Editing a minibinder against a DUF4258 protein

The target is a DUF4258 domain-containing protein from Thermococcaceae.

Target sequence: MDFRKFVRLLDSGSISEILLTDHVKLRLKQRNVDPKLVEELLLKRQKALRGVEHQGGNRFKLTYVHPESRGMDLVIVVEARERKSKMRLTVITAFPQPASRRIRVSEDGEKC

Starting sequence of the 91-residue minibinder: MSALERGLKDLEETLRLLKKNIRESSGDDKQEYKDAYDILLRFYRLVKKGRATRVRFPGPSGNFFFLITVKAKDPNGPPRNFLILIPRLKQ

Predicted complex (target, then binder):
Amino acid sequence: MDFRKFVRLLDSGSISEILLTDHVKLRLKQRNVDPKLVEELLLKRQKALRGVEHQGGNRFKLTYVHPESRGMDLVIVVEARERKSKMRLTVITAFPQPASRRIRVSEDGEKC
Amino acid sequence: MSALERGLKDLEETLRLLKKNIRESSGDDKQEYKDAYDILLRFYRLVKKGRATRVRFPGPSGNFFFLITVKAKDPNGPPRNFLILIPRLKQ
């Protein structure tokens, strides 16, 4: 999916559905991430969006300010598939991350 | 003026305005400007080295985005595209 089209559809709220598998829901709960919060951020909280990385193909990494944890982001990785004039989002993973690590470009040999 | 020079001037002016808005803001707004500044400074350095390009996109409510395309270090690797939110800047 084209990155510019993804951004336009996300910004206009042109999302037909959000899919979370049972496996992803289990992993989110293990990480103390509410699946309903993930859906809310993707559908309604565009003001919390701080960046988008195109990871290649149909995969996009979204970085939101975490609405419930100060100094934290919530990172959501989705696969996007166009359906007519809207898109379907499949949640691949989501995890909390300190805001200090927001949108970093890794290079070869980078250490933690 | 070349496209590279125009892009660098746009980034430099945006960084200057972010710094001004950091000084003139408090609380969560100040932190939002600081976070945007830190991110944009890292990408500015890449653009200055010729390793990235930028395009401005209008955003909601006076915000805008920079689309930054970073060349892969591996010449056979795909470029990486980043969209960065720049909060509304007061002059």
């Amino acid at each position: 999916m084209d990155f510019r089209k993804f951004v336009r559809l996300l910004d206009s709220g042109s999302i037909s559905e959000i899919l979370l598998t049972d496996h992803v829901k289990l992993r989110l709960k293990q990480r103390n991430v509410d699946p309903k919060l993930v859906e809310e951020l993707l559908l309604k909280r565009q003001k919390a969006l701080r960046g988008v990385e195109h990871q290649g193909g149909n995969r996009f990494k979204l970085t939101y300010v975490h609405p419930e944890s100060r100094g934290m982001d919530l990172v959501i990785v989705v696969e996007a598939r166009e359906r007519k004039s809207k898109m379907r989002l499949t949640v691949i993973t989501a995890f909390p991350q300190p805001a200090s690590r927001r949108i970093r470009v890794s290079e070869d040999g980078e250490k933690c | 003026m070349s496209a590279l020079e125009r892009g660098l001037k746009d980034l430099e002016e945006t960084l200057r305005l972010l710094k001004k808005n950091i000084r003139e803001s408090s609380g969560d707004d100040k932190q939002e400007y600081k976070d945007a500044y830190d991110i944009l400074l890292r990408f500015y350095r890449l653009v200055k080295k010729g390793r990235a390009t930028r395009v401005r996109f209008p955003g909601p409510s006076g915000n805008f985005f920079f689309l930054i395309t970073v060349k892969a270090k591996d010449p056979n690797g795909p470029p990486r595209n980043f969209l960065i939110l720049i909060p509304r800047l007061k002059q």

The site on the target spans a helix carrying F3, R4 and V7, a strand running from R50 to H54, and a loop from R102 to E107. The binder faces it mainly with its second helix and third strand.

All structures and changes in binding here are computed, and none has been checked by experiment. Each trial edits the parent sequence, meaning the best design so far, and is compared with it.

1. I39, in the binder's second helix, rests against target R102 and I103. Is the I39R variant predicted to retain less affinity than the parent sequence? Yes, far less, and the edit is dropped. No reliable bound arrangement emerges. A positive charge probably sits poorly between target R102, itself positive, and the nonpolar I103.

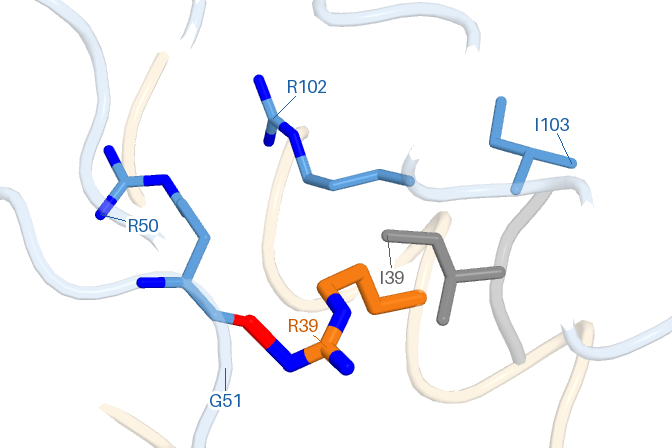
Binder edit I39R near target R50, R102 and I103, with the old side chain gray, the new one orange and target residues blue. In every panel, a dashed line is a polar contact in that particular model; the text counts only contacts that most of the models share.

2. On the same helix, binder F43 lies against target I103 and V105. Is the F43L variant modelled as worse at binding? Yes, far worse, so phenylalanine stays. The variant cannot be placed with confidence. Leucine is also hydrophobic, which suggests that this contact needs the reach or flat face of the ring.

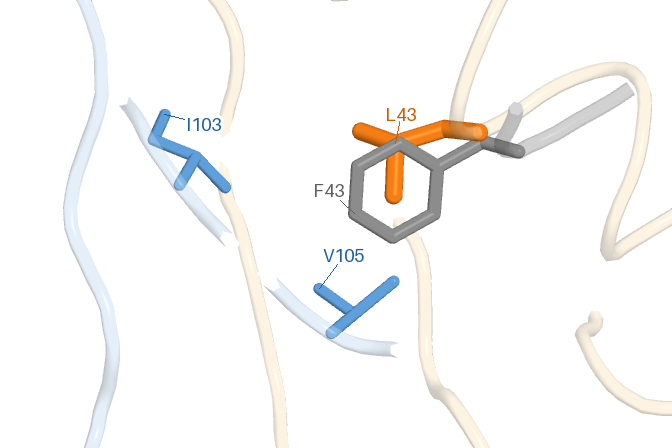
Binder edit F43L beside target I103 and V105.

3. R80, on the binder's third strand, forms a salt bridge with target E53. Would you expect R80E to loosen the binder's hold? Yes, the predicted hold loosens greatly, and the edit is set aside. The new contacts are uncertain, but reversing the charge likely turns attraction to target E53 into repulsion.

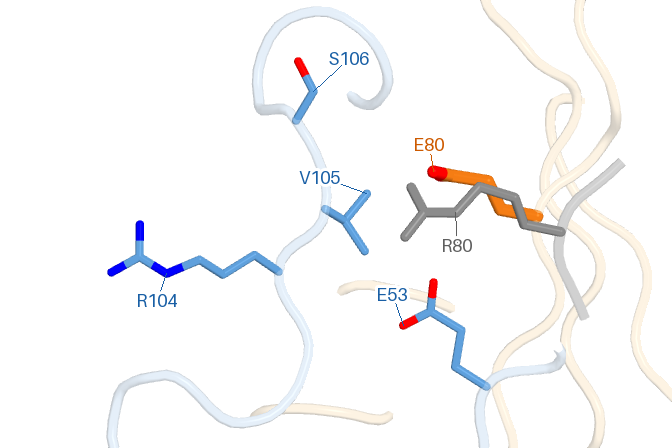
Binder edit R80E with target E53, R104 and V105.

4. Binder V55 grazes target R4, binder L67 meets target F3 and R4, binder K73 touches target D108, and binder I84 just reaches target R50. Would V55D, L67N, K73Y and I84W together be worth keeping? No, predicted binding declines. Aspartate pairs with target R4, tyrosine meets target G109, and tryptophan spreads across target R50, G51, T63, R102 and I103. However, asparagine hardly reaches target F3, while binder F43 and L83 lose target V105 and V52, respectively. Lost hydrophobic packing may outweigh the gains, though no single edit can be blamed.

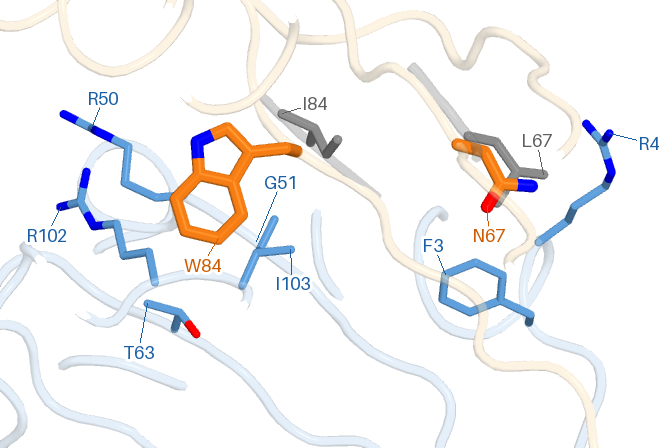
Binder edits I84W and L67N with target F3, R4, R50 and I103.

5. Binder R51 and R80 form salt bridges with target E107 and E53, respectively. Binder L67 contacts target F3 and R4, and binder L83 contacts target F3, V7 and V52. Do R51Y, L67F, R80Q and L83F together compromise predicted binding? No, they improve it, and all four enter the parent sequence. Binder F83 lies against target F3 and V7 and keeps the backbone hydrogen bond to V52. Binder Q80 hydrogen-bonds to target E53 and the S106 backbone, while binder Y51 and F67 make no lasting contact. A ring at 83 may cover the hydrophobic patch better, but the credit belongs to the group.

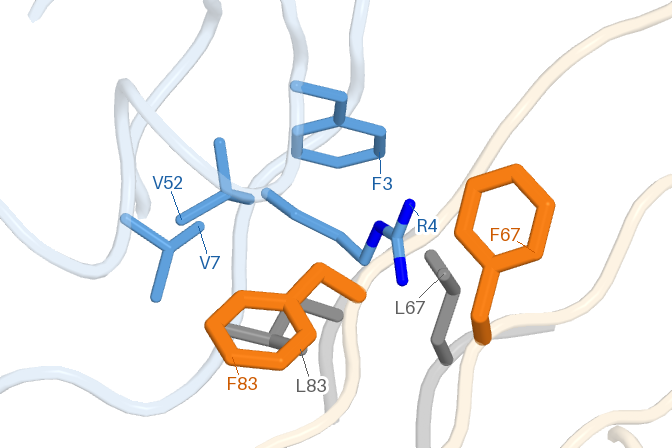
Binder edits L83F and L67F with target F3, R4, V7 and V52.

6. R42, in the binder's second helix, hydrogen-bonds to the backbone of target R102 and I103. What is the computed outcome of R42K? Severely impaired binding, so arginine remains. No dependable complex is modelled. Since lysine keeps the charge, the likely loss is arginine's broad tip, which can donate hydrogen bonds to neighbouring carbonyls.

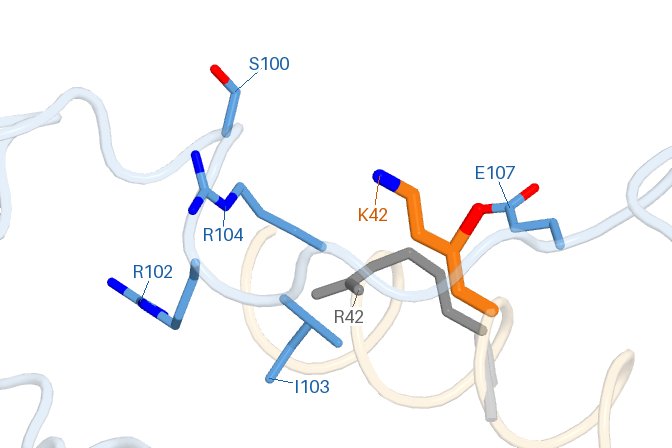
Binder edit R42K beside target R102, I103 and R104.

7. K73, in a binder loop, now only brushes target D108. Is the K73H variant expected to retain less affinity than the parent sequence? Yes, much less, and lysine is kept. The variant's placement is uncertain, and so faint an original contact does not explain the loss.

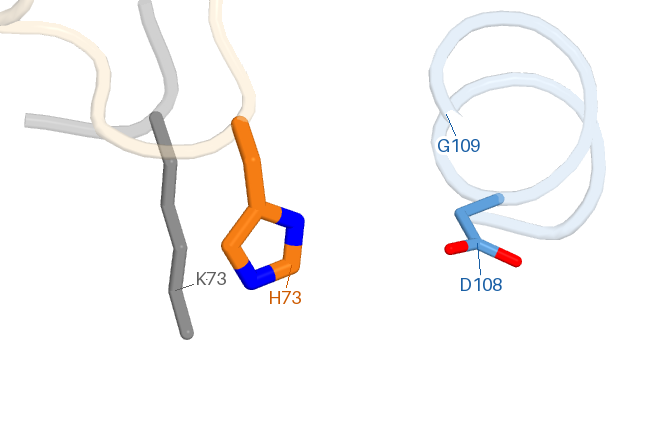
Binder edit K73H near target D108 and G109.

8. Binder Q80 hydrogen-bonds to target E53 and the S106 backbone. Is Q80R, a return to the starting residue, predicted to bind worse? No, it binds better in the model and is carried forward. Arginine restores the salt bridge with target E53, leans on target V105 and hydrogen-bonds to its backbone. Charge and length probably both help, and the gain in trial 5 may have come despite R80Q.

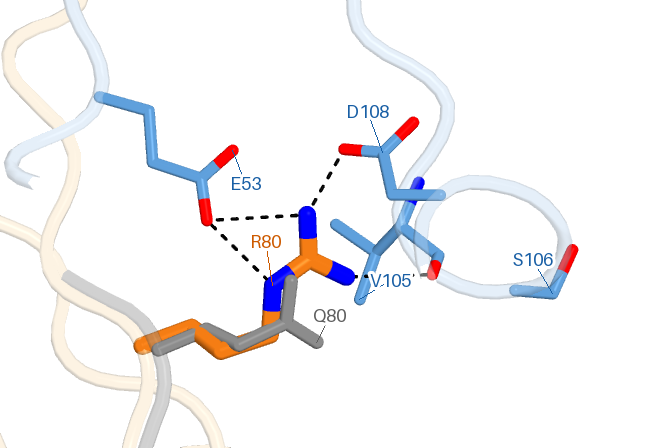
Binder edit Q80R with target E53, V105 and S106.

9. F82, on the binder's third strand, nestles against target E53, I103 and V105. Would you expect F82M to loosen the hold? Yes, the computed hold is far weaker, and the edit is discarded. No clear binding position is found. Flexible methionine may be a poor substitute for a rigid ring between the target's strand and loop.

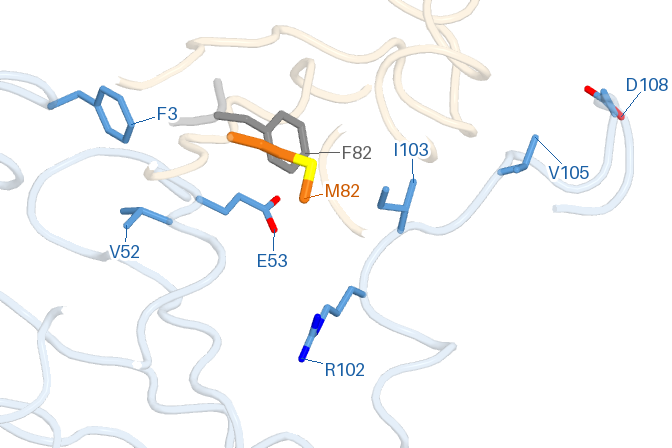
Binder edit F82M among target E53, I103 and V105.

10. Further along that strand, binder L85 touches target L49 and G51. Would L85P be worth keeping? Yes, predicted binding improves, and it joins the parent sequence. Proline sits against target L49 and R50, and binder F65 gains a contact with target D11. Proline often disrupts strands, but here its restricted backbone may steady a shape that suits the target.

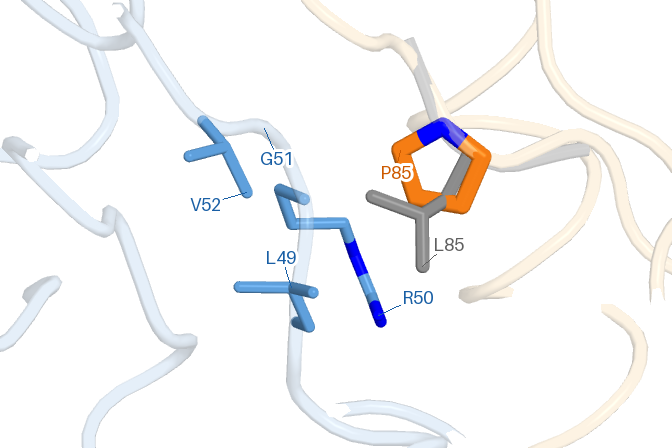
Binder edit L85P beside target L49, R50 and G51.

11. Binder I39 now contacts target R50, R102 and I103. Does I39Y compromise modelled binding? Yes, severely, so isoleucine stays. Tyrosine reaches the same residues plus target G51, but the binder shifts. Its R42 loses the hydrogen bond to target R102, and its F43 and L46 part from target V105 and E107, respectively. Like arginine, tyrosine seems too large for this space.

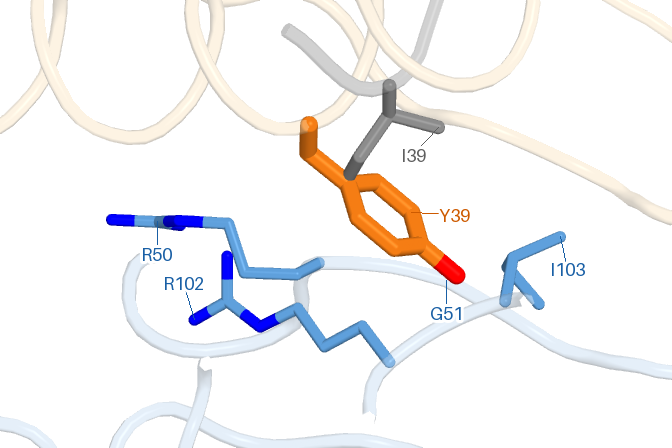
Binder edit I39Y with target R50, G51, R102 and I103.

12. Binder A3 and D28 have no stable target contact. Binder E32 forms a salt bridge with target K47, binder D35 does so with target R50 and R102, and both lean on R50. How does predicted binding fare with A3E, D28K, E32Y and D35E together? It is impaired, and none is kept. Binder E3 and K28 remain unengaged, and binder E35 preserves its bridges. Binder Y32 touches target R50 but loses the K47 pairing, and binder I39, Y51 and F65 each shed some packing. These losses may contribute, but the edits are not separated.

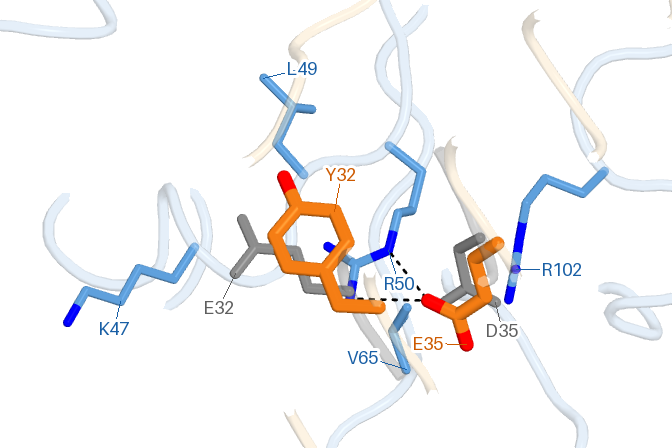
Binder edits D35E and E32Y with target K47, R50 and R102.

13. Q31, in the binder's second helix, has no consistent partner on the target. Does the Q31D variant retain less predicted affinity? No, about the same, and the parent sequence stands. Aspartate finds no partner either, which likely explains the tie, although binder F65 slips away from target D11.

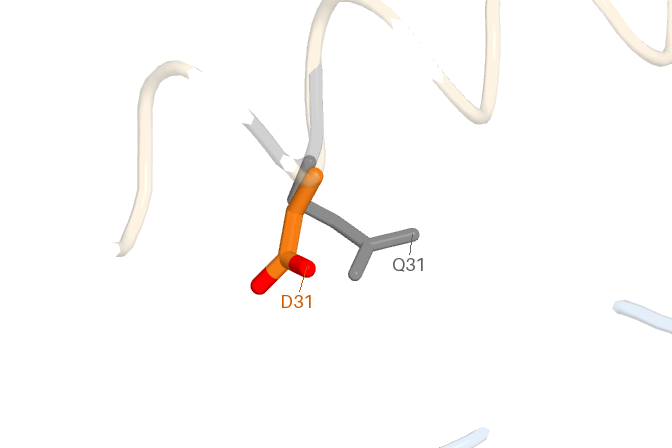
Binder edit Q31D, with no target residue near enough to draw.

14. F65, on the binder's second strand, touches target V7 and D11. Is the F65N variant computed to bind worse? No, the two are comparable, and the edit is not adopted. Asparagine makes no lasting contact, suggesting that the ring brings little net benefit.

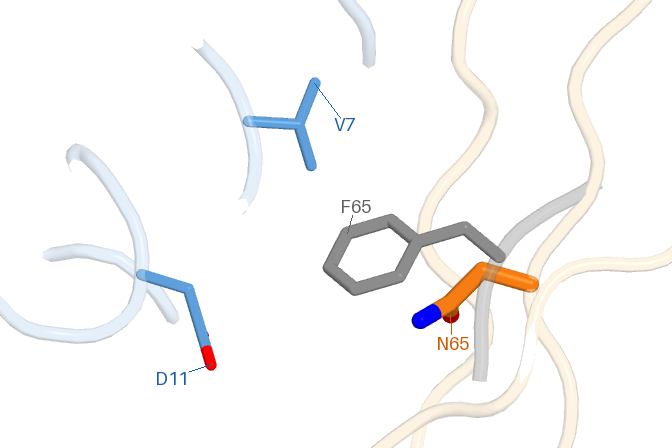
Binder edit F65N near target V7 and D11.

15. Binder L46 meets target V105 and E107, binder Y51 meets target E107 and D108, binder P60 touches target D11, and binder R80 pairs with target E53. Would you expect L46K, Y51N, P60H and R80W together to loosen the hold? Yes, the predicted hold weakens drastically, and all four are dropped. The modelled complex is too uncertain to interpret. Losing arginine at 80 is a plausible cause given trials 3 and 8, but the other edits may contribute.

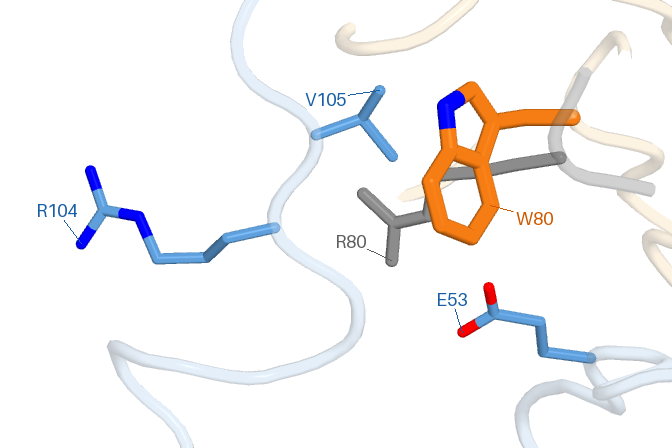
Binder edit R80W, overlaid on the parent's pose, with target E53, R104 and V105.

16. Binder F65 still rests on target V7 and D11. Would F65G be worth keeping? Yes, modelled binding improves, and this becomes the parent sequence. Glycine has no regular contact itself, but binder N63 now settles against target V7 and R8, while binder L46, K49 and Y51 lose touch with target E107. Asparagine also removes the ring, without a gain, so glycine's tiny size or flexibility may be what lets the adjoining loop approach the target helix.

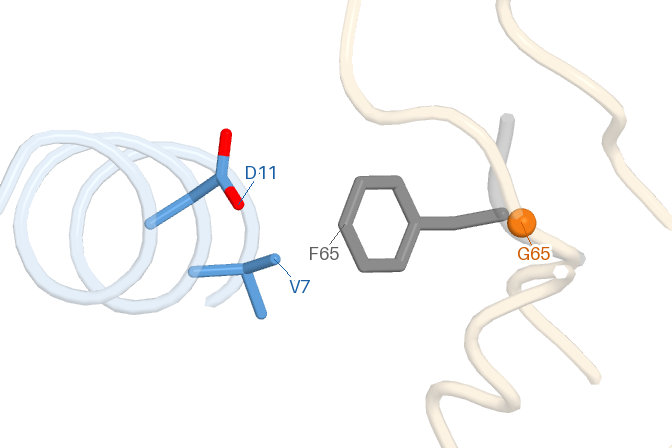
Binder edit F65G near target V7 and D11.

17. Binder E32 pairs with target K47, and binder D35 with target R50 and R102. Binder F67 and F83 both cover target F3 and V7, also reaching R4 and V52, respectively. Do E32R, D35A, F67I and F83E together compromise predicted binding? Yes, heavily, and the parent sequence is retained. No trustworthy placement results. Removing acids from a basic patch and putting charge on a hydrophobic one could both be costly, though their shares are unknown.

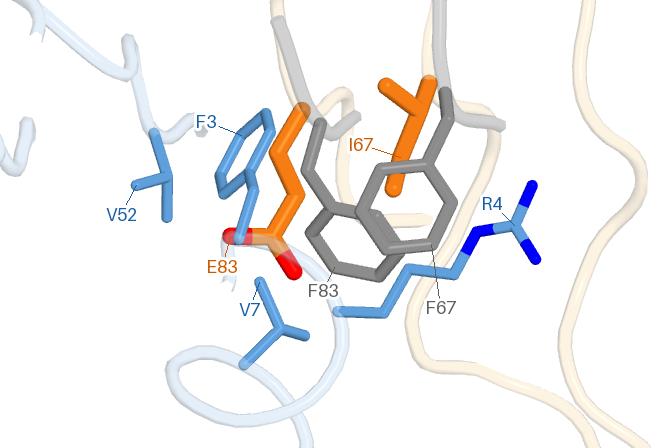
Binder edits F83E and F67I, overlaid on the parent's pose, with target F3, R4, V7 and V52.

18. Y51, in a binder loop, currently has no persistent target contact. What does Y51R do to predicted binding? It leaves it essentially unchanged, so tyrosine stays. Arginine only skims target V105 and S106, without the salt bridge it makes in the starting design. This position appears peripheral here.

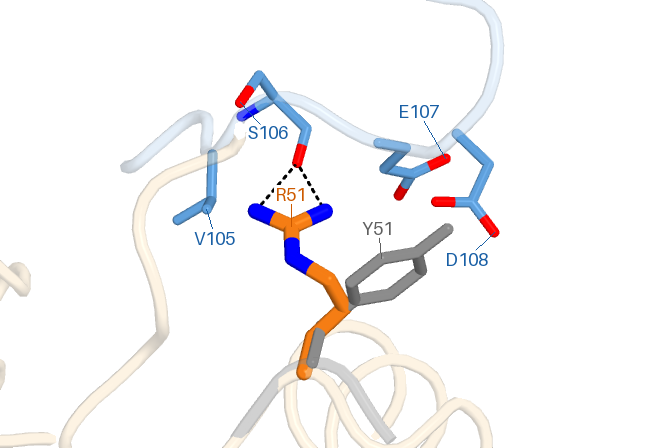
Binder edit Y51R near target V105, S106 and E107.

19. Binder F82 sits against target E53, I103 and V105. Is the F82Y variant expected to retain less affinity? No, it retains about as much, and the parent sequence is kept. Tyrosine holds the same contacts. Binder L46 and K49 regain target E107, while binder R80 loses its salt bridge with target E53, and these changes may offset each other. Set beside methionine's result, this suggests that the aromatic ring is what matters.

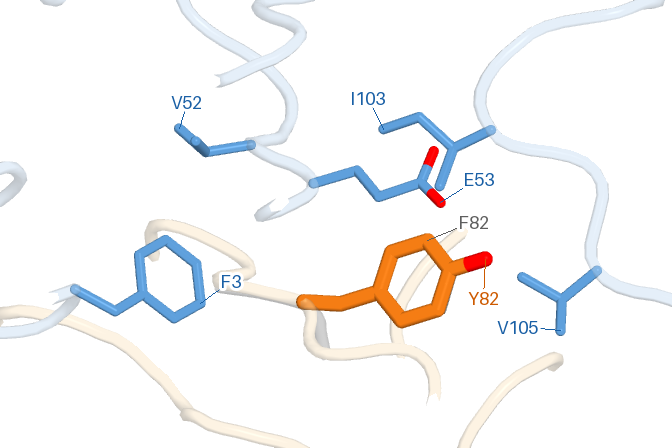
Binder edit F82Y among target E53, I103 and V105.

The best design overall comes from trial 16. It carries R51Y, F65G, L67F, L83F and L85P, and is predicted to bind far better than the start, with a confidently modelled interface.

Final sequence: MSALERGLKDLEETLRLLKKNIRESSGDDKQEYKDAYDILLRFYRLVKKGYATRVRFPGPSGNFGFFITVKAKDPNGPPRNFFIPIPRLKQ

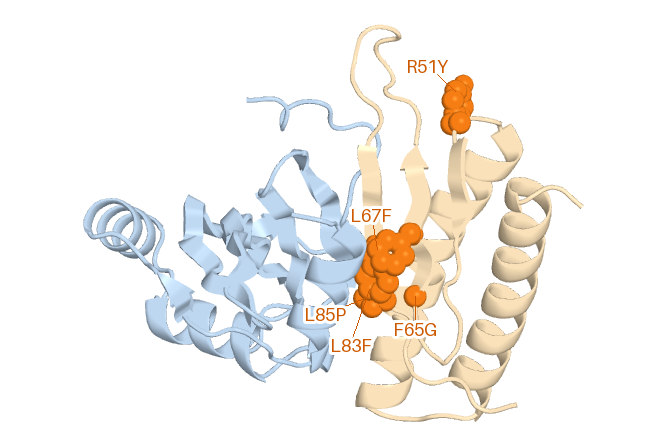
The whole final complex, with the target pale blue, the binder pale orange and side chains that differ from the start as orange spheres.

What does this target want from a binder? Against the target loop at R102 to V105, the predictions favor a closely fitted set of binder side chains: compact isoleucine at 39, arginine at 42 for backbone hydrogen bonds, phenylalanine at 43, and phenylalanine or tyrosine at 82. The binder's third strand pairs with the backbone of target V52 and H54, and does best with arginine at 80, facing target E53, and proline at 85. Near the target helix, glycine is favored at binder position 65.

The best design also has phenylalanines at 67 and 83 over target F3 and V7, and acids at 32 and 35 facing target K47, R50 and R102, although these positions are edited only in groups. Binder positions 31 and 51 tolerate the single edits tried.

The predictions argue against bulk at binder position 39, negative charge at 80 and, for unclear reasons, histidine at 73. They also warn against treating similar side chains as interchangeable in the core of the interface, where R42K, F43L and F82M each bring a large predicted loss.